Designing a minibinder against a Xanthomonadaceae glyoxalase-family protein

The target is a glyoxalase/fosfomycin resistance/dioxygenase domain-containing protein from Xanthomonadaceae.

Target sequence: MHITPYLYFEGTCCAAFAHYQRVLGGELMLTTYAQMPPHAGSQVAIDAAAADLVMHVTLAGSDGPRLMGSDMPPGQRLQGAKPVSVGLGFDDTLEAERAYAALAEGGQVQMPFGETFWAEGFGMCTDRFGIQWLVNGRDRSL

Starting binder sequence: SEEEEEEERLAKLIEKFVPILERLAETGDAVAVVALINMFIDKMYKRFPGADPVWKEFFKILAPIFEELRRVRRRRQ

In silico complex, binder last:
């Protein structure tokens, strides 16, 4: 079992992860929303203030990802406390299913636990405490 | 080449992933969409390190999904 935090920011993700890299070491792999091409038939302008918004960043060590993060997409704001999603990875898919069911009880289901092309089982839920979970069982061979 | 075979494999997996992501985006839940994208990137990077050209194309595919999120959230407010 392992846990990988997904951290969300309103424009400070790049600065935060640069700091985390200085403190923790490791490699950053980062893509901004500005690196996405414009959608055909629609003009979505990204102004100078939004140019550095981070779509995805990973801080990785020799043992794999340590932290991941994003800024909220353009035009989106955090409401209340910063949103956090927690990734759980299990080697035993039955254990993953039991954990998912317990977490989902009394909460909201985004994706029911079931087979995907990347894992024997995967589900997404927000628990009764407001924490969003991504639960993977054993990885499939890809 | 082996690199070309790996890139083709990743591209096919991205094609499978996009419909799943599109369905989630219809809910208007931006946090869930970003979380699912990040989970997918993490798993595929571990399996296909150094497939940068394919990742560049994947990020092009994301633009319509974020536009759909903006549109859905506007209707719900």
């Amino acid at each position: 079992m392992h846990i990988t935090p997904y951290l969300y920011f309103e424009g400070t993700c790049c600065a935060a992860f640069a700091h985390y890299q200085r403190v923790l070491g490791g490699e950053l792999m980062l893509t901004t929303y500005a690196q996405m091409p414009p959608h055909a038939g629609s003009q979505v302008a990204i102004d100078a203030a939004a140019a550095d918004l981070v779509m995805h960043v990973t801080l990785a060590g020799s043992d794999g990802p340590r932290l991941m993060g994003s800024d909220m997409p353009p035009g989106q704001r955090l409401q209340g406390a910063k949103p956090v999603s927690v990734g759980l990875g299990f080697d035993d898919t039955l254990e993953a299913e039991r954990a998912y069911a317990a977490l989902a009880e009394g909460g909201q289901v985004q994706m029911p636990f079931g087979e995907t092309f990347w894992a024997e089982g995967f589900g997404m839920c927000t628990d009764r405490f407001g924490i969003q979970w991504l639960v993977n069982g054993r990885d499939r061979s890809l | 080449s082996e690199e070309e075979e790996e890139e083709e494999r990743l591209a096919k997996l991205i094609e499978k992933f996009v419909p799943i992501l599109e369905r989630l985006a219809e809910t208007g839940d931006a946090v869930a969409v970003v979380a699912l994208i990040n989970m997918f990137i993490d798993k595929m990077y571990k399996r296909f390190p150094g497939a940068d050209p394919v990742w560049k194309e994947f990020f092009k595919i994301l633009a319509p999904i974020f536009e759909e999120l903006r549109r859905v959230r506007r209707r719900r407010q």

All structures and binding effects here are computed, not measured, and may be mistaken.

The first candidate is L36M+L62V+A63L. L36, in the binder's second helix, rests against the target's M111, F122 and M124; in the third helix, L62 meets the target's M55 and A63 has no lasting partner. It ranks lower than the start, which is kept. The complex cannot be modelled reliably, so no single swap can be blamed.

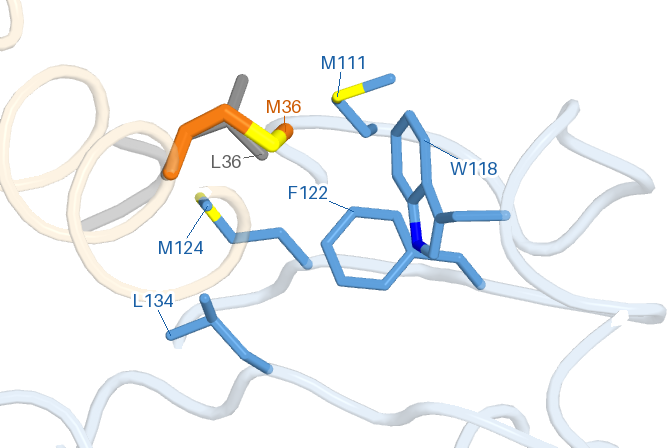
L36M beside the target's M111, F122 and M124, with the old side chain gray, the new one orange and target residues blue. These views use one predicted model apiece and draw its polar contacts as dashes; the text follows the consensus of the predictions, so the two can differ.

Next comes A32L+F40I, both in the second helix. A32 grazes the target's Q110, M124 and Q132, while F40 lies against the target's F117. The pair is predicted to impair binding severely and is dropped. No dependable complex emerges, but leucine may be too bulky for a spot where alanine already reaches the target.

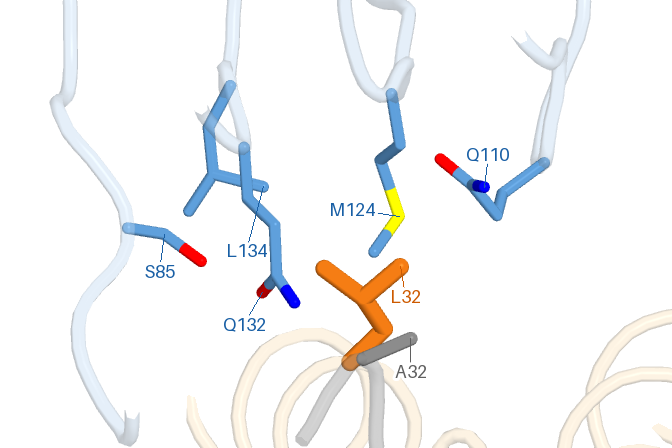
A32L near the target's Q110, M124 and Q132.

In V31M+I37Y+P64T, the old V31 touches the target's Y8 and P83, I37 brushes the target's M55, and P64 makes no regular contact. This ranks below the start. The binder's placement is uncertain, though crowding by the two larger side chains in the second helix is plausible.

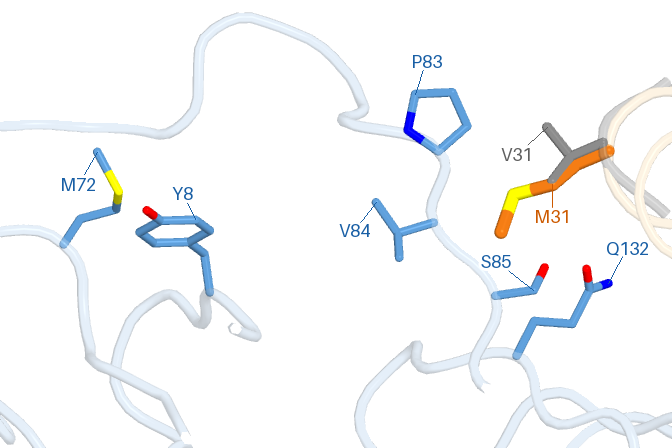
V31M with the target's Y8, M72 and P83.

I20V+A30Q+L36F+L62A alters all three helices. On the target, I20 contacts M111, F117 and W118, A30 contacts Q76, L36 the patch around F122, and L62 contacts M55. The candidate ranks far lower, and the start stands. There is no trustworthy model to read; shortening I20 and L62 could cost hydrophobic contact, but the four effects cannot be separated.

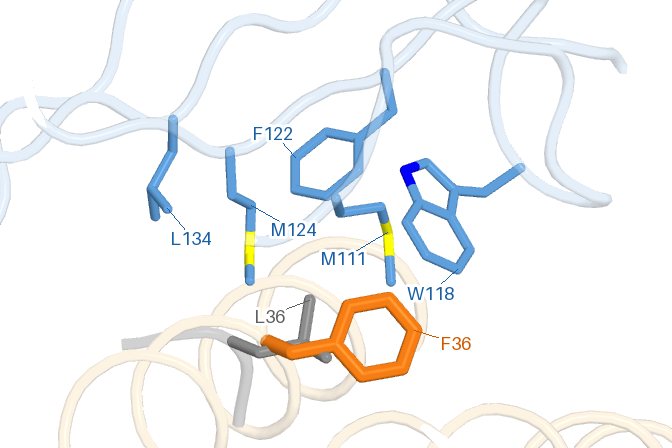
L36F among the target's M111, W118, F122 and M124.

L13N+E67D+R70A follows. L13, in the first helix, leans on the target's F117 and L142. In the third, E67 has no regular partner and R70 skims the target's P74, G75 and Q76. Predicted binding improves, making this the best design so far. N13 keeps leucine's partners, A70 lightly meets the target's V44 and Q76, and D67 hydrogen-bonds to the target's S42. The shorter acid may help anchor the third helix, whose A63 now reaches the target's H39.

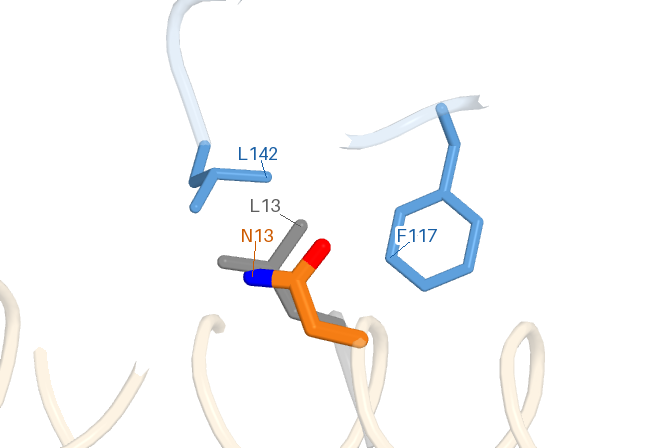
L13N next to the target's F117 and L142.

On that design, D29H+V31N+D67T+A70Q replaces D29, a loop residue just reaching the target's Q110, and V31, which meets the target's Y8 and P83. It also replaces D67 and A70, with their contacts around the target's S42 and V44. It falls far down the ranking and is discarded. With no reliable structure, I can only suspect the polar amide against Y8 or the loss of the aspartate.

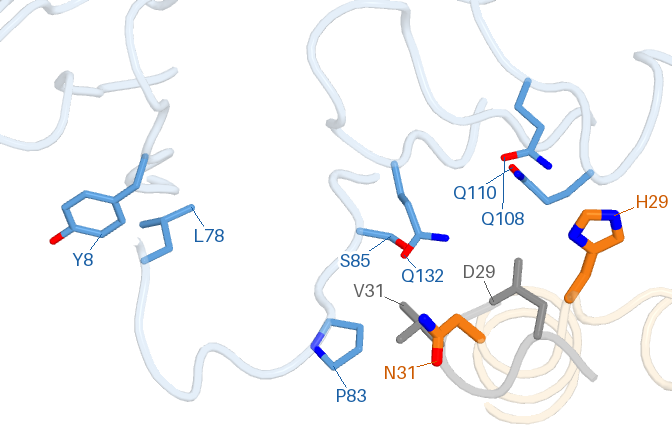
V31N and D29H near the target's Y8, P83 and Q110.

N38I+Y45F removes two polar groups from the second helix. N38 sits against the target's Y6 and hydrogen-bonds to its H56 and S70, while Y45 grazes the target's T31. The swaps are predicted to impair binding and are not kept. Neither new residue holds a contact, and the binder moves, pulling V31 and V34 off the target's Y8. Isoleucine cannot supply asparagine's hydrogen bonds, which probably help position the helix.

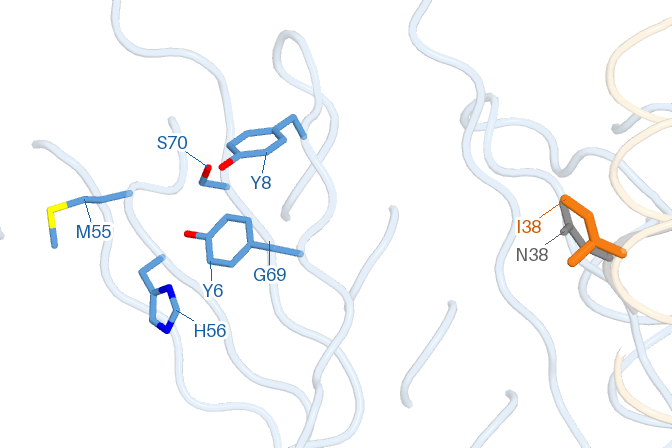
N38I facing the target's Y6, H56 and S70.

With R9Q+F40I+L69F, the residues replaced are R9, marginally touching the target's L142, F40, against its F117, and L69, at the edge of its Q76. This ranks lower than the best design so far. Q9 has no stable partner, I40 meets the target's W118 instead of F117, and F69 reaches the target's P73 and Q76. The binder's K16 and I20 also leave F117, so disturbed packing around that ring may outweigh the gains.

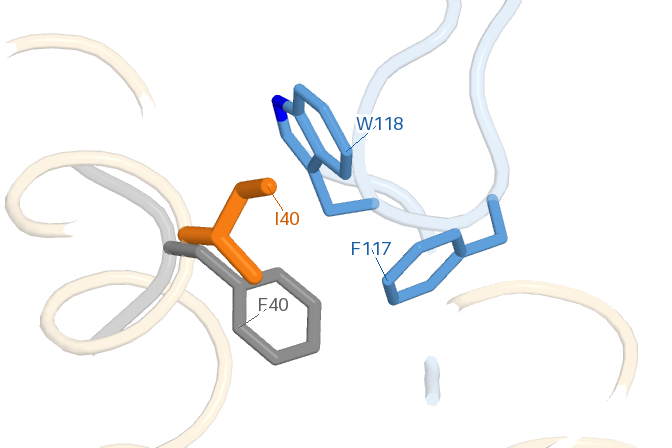
F40I beside the target's F117 and W118.

L36A+M39A trims two neighbours in the second helix. Between them they cover the target's Y6, M111, W118, F122, M124 and L134. Predicted binding is greatly impaired, and the pair is set aside. The model gives no credible placement, probably because two methyl groups cannot fill so broad a hydrophobic surface.

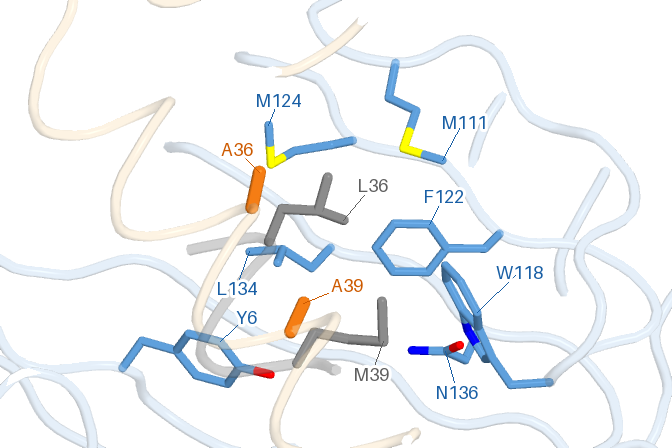
M39A and L36A over the target's Y6, W118, F122 and L134.

Then comes N13Q+L36N+L69I+R73P. On the target, N13 touches F117 and L142, L36 the F122 patch, and L69 the fringe of Q76, while R73 hydrogen-bonds to the backbone of G75. It ranks far lower and goes no further. The complex is unresolved, but an amide is a poor match for methionines and phenylalanine, and proline may disrupt the third helix.

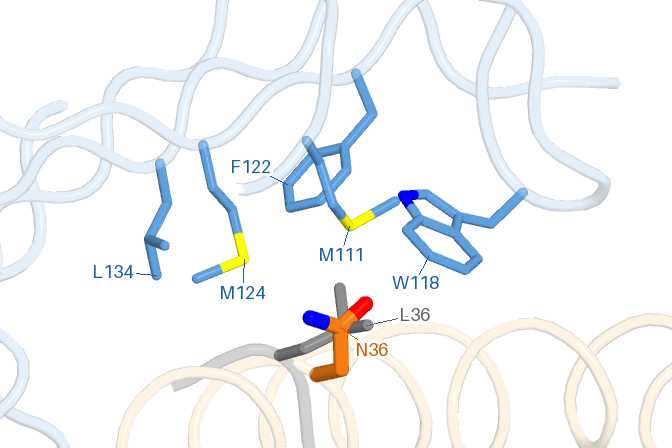
L36N against the target's M111, F122 and M124.

A30Q+A63N changes the alanines that meet the target's Q76 and H39, respectively. The candidate ranks lower, so both alanines stay. Neither amide finds a lasting partner, and the displaced binder loses contacts with the target's Y6 and Y8. These longer polar side chains may be hard to accommodate without a compensating hydrogen bond.

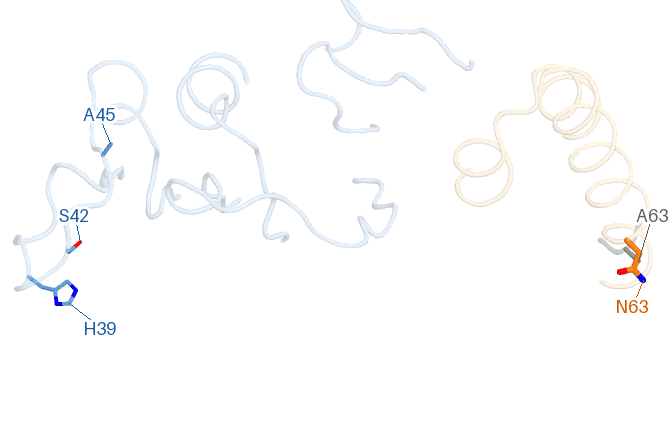
A63N near the target's H39 and S42.

In D29H+I41Y+F66L, D29 starts at the margin of the target's Q110, I41 against its H56, and F66 among its Y33, V44 and P73. A large impairment of binding is predicted, and nothing is carried forward. No firm model results; tyrosine might crowd H56, or leucine might underfill the phenylalanine's site.

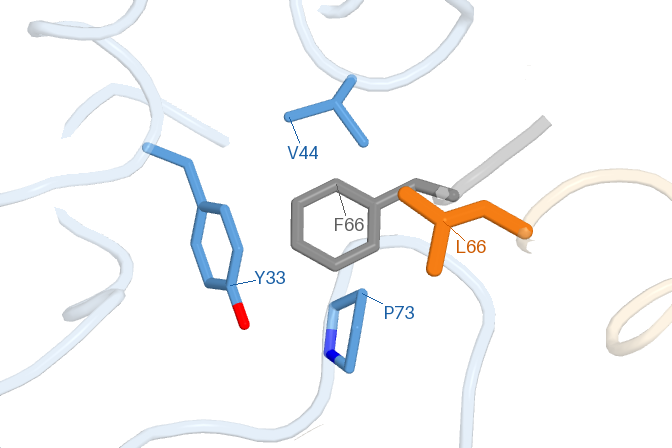
F66L among the target's Y33, V44 and P73.

N13T+N38S shortens two asparagines, the first touching the target's F117 and L142, the second bonded to its H56 and S70. This ranks lower and is dropped. T13 retains only F117, and S38 has no consistent contact. Serine is polar but apparently too short, so together with isoleucine it suggests that position 38 needs both reach and hydrogen bonding.

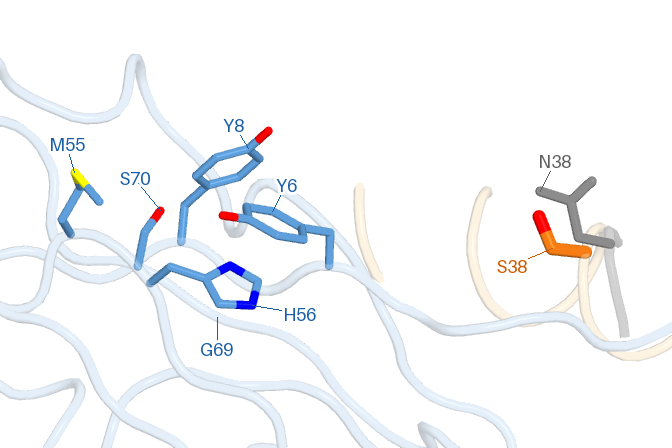
N38S opposite the target's Y6, H56 and S70.

The next candidate is I20L+V34L+A35S. On the target, I20 meets M111, F117 and W118, V34 meets Y8, M72 and P73, and A35 rests on L134. It ranks higher and becomes the best design so far. L20 keeps only W118, L34 adds the target's S70, and S35 hydrogen-bonds to the target's Y8, S85 and Q132 while still touching L134. A small hydroxyl satisfying polar groups on the target's strands is an attractive explanation, though the leucines may contribute.

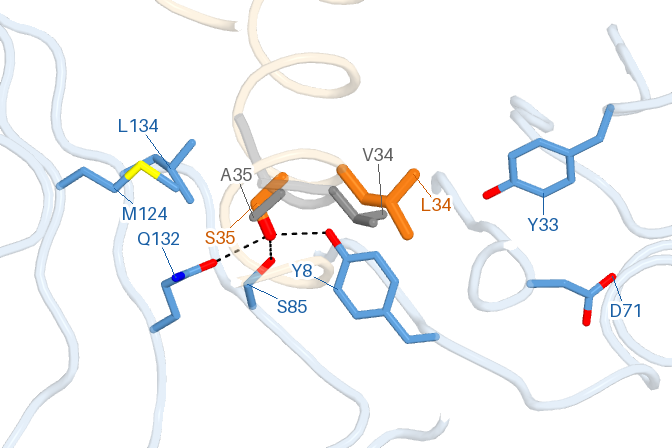
A35S and V34L with the target's Y8, S85, Q132 and L134.

A32S+M39W+M44A builds on that design in the second helix. A32 lies just within reach of the target's Q110, M124 and Q132, M39 contacts its Y6, W118, F122 and L134, and M44 its L142. The result ranks far lower and is not retained. Yet S32 bonds to Q132, and W39 keeps methionine's partners and adds the target's N136. A44 loses L142, and the binder's F40 leaves the target's F117. These contacts hardly explain so large a drop, though the rigid indole may fit poorly.

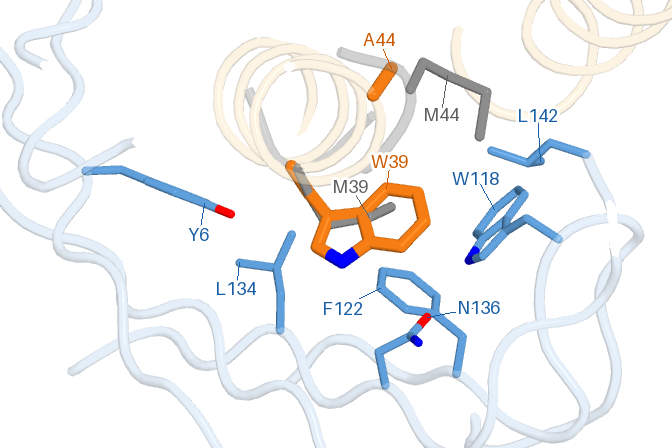
M39W and M44A with the target's Y6, W118, F122, N136 and L142.

D29N+A30I acts where the binder's second helix begins. D29 now skims the target's Q132, and A30 touches the target's P73. Binding is predicted to improve, and this takes over as the best design so far. N29 remains peripheral, whereas I30 spreads across the target's M72, P73 and Q76. Given that glutamine held no contact here, the loop seems to favor nonpolar bulk, although removing the charge at 29 could also help.

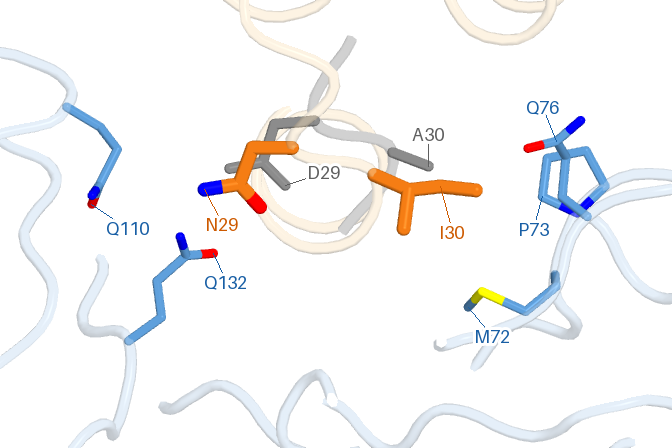
A30I and D29N near the target's M72, P73, Q76 and Q132.

In A11R+L36F+F59Y+A63G, the old A11 has no regular target contact. On the target, L36 now meets W118, F122 and M124, F59 meets T31, M36 and M55, and A63 brushes M36, P37 and H39. The candidate ranks higher and is kept. R11 gains no partner, Y59 retains the same ones, G63 stays in light contact, and F36 adds the target's M111. The ring may fill this hydrophobic patch more fully. L36F also appeared in a candidate that ranked far lower, so the accompanying swaps or the changed background evidently matter.

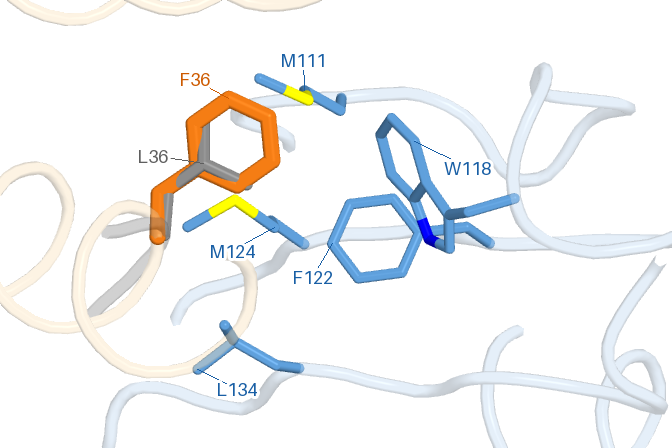
L36F alongside the target's M111, W118, F122 and M124.

That design is the best overall, ranking far above the start with a confidently predicted interface. It carries L13N+E67D+R70A, I20L+V34L+A35S, D29N+A30I and A11R+L36F+F59Y+A63G.

Final binder sequence: SEEEEEEERLRKNIEKFVPLLERLAETGNIVAVLSFINMFIDKMYKRFPGADPVWKEFYKILGPIFDELARVRRRRQ

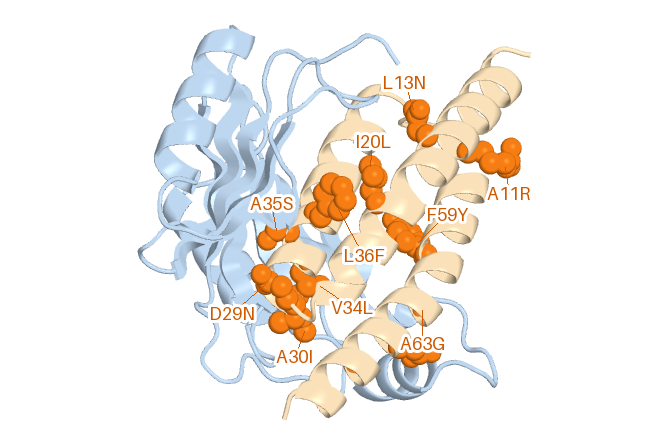
The final complex, with the target pale blue, the binder pale orange and side chains that differ from the start as orange spheres.

The predictions favor a binder whose second helix matches both the hydrophobic and the polar parts of the target's sheet. That means a large hydrophobe at 36, phenylalanine in the best design, and methionine at 39, together covering the target's W118, F122, M124 and L134. Beside them belong a serine at 35, bonding to the target's Y8 and S85, and an asparagine at 38, bonding to its H56 and S70. Aliphatic residues at 30, 31 and 34 suit the target's Y8, M72 and P73, and F40 suits its F117.

Around this core, the models favor aromatic binder residues at 59 and 66 against the target's M55 and Y33, and an aspartate at 67 for its S42. The binder's K43 and R47 pair with the target's D139, though neither was varied. The swaps to avoid appear to be small or polar residues at 36, alanine or tryptophan at 39, replacements for N38 or F40, and added bulk at 31, 32 or 63. Every swap was tested alongside others, so these preferences remain inferences.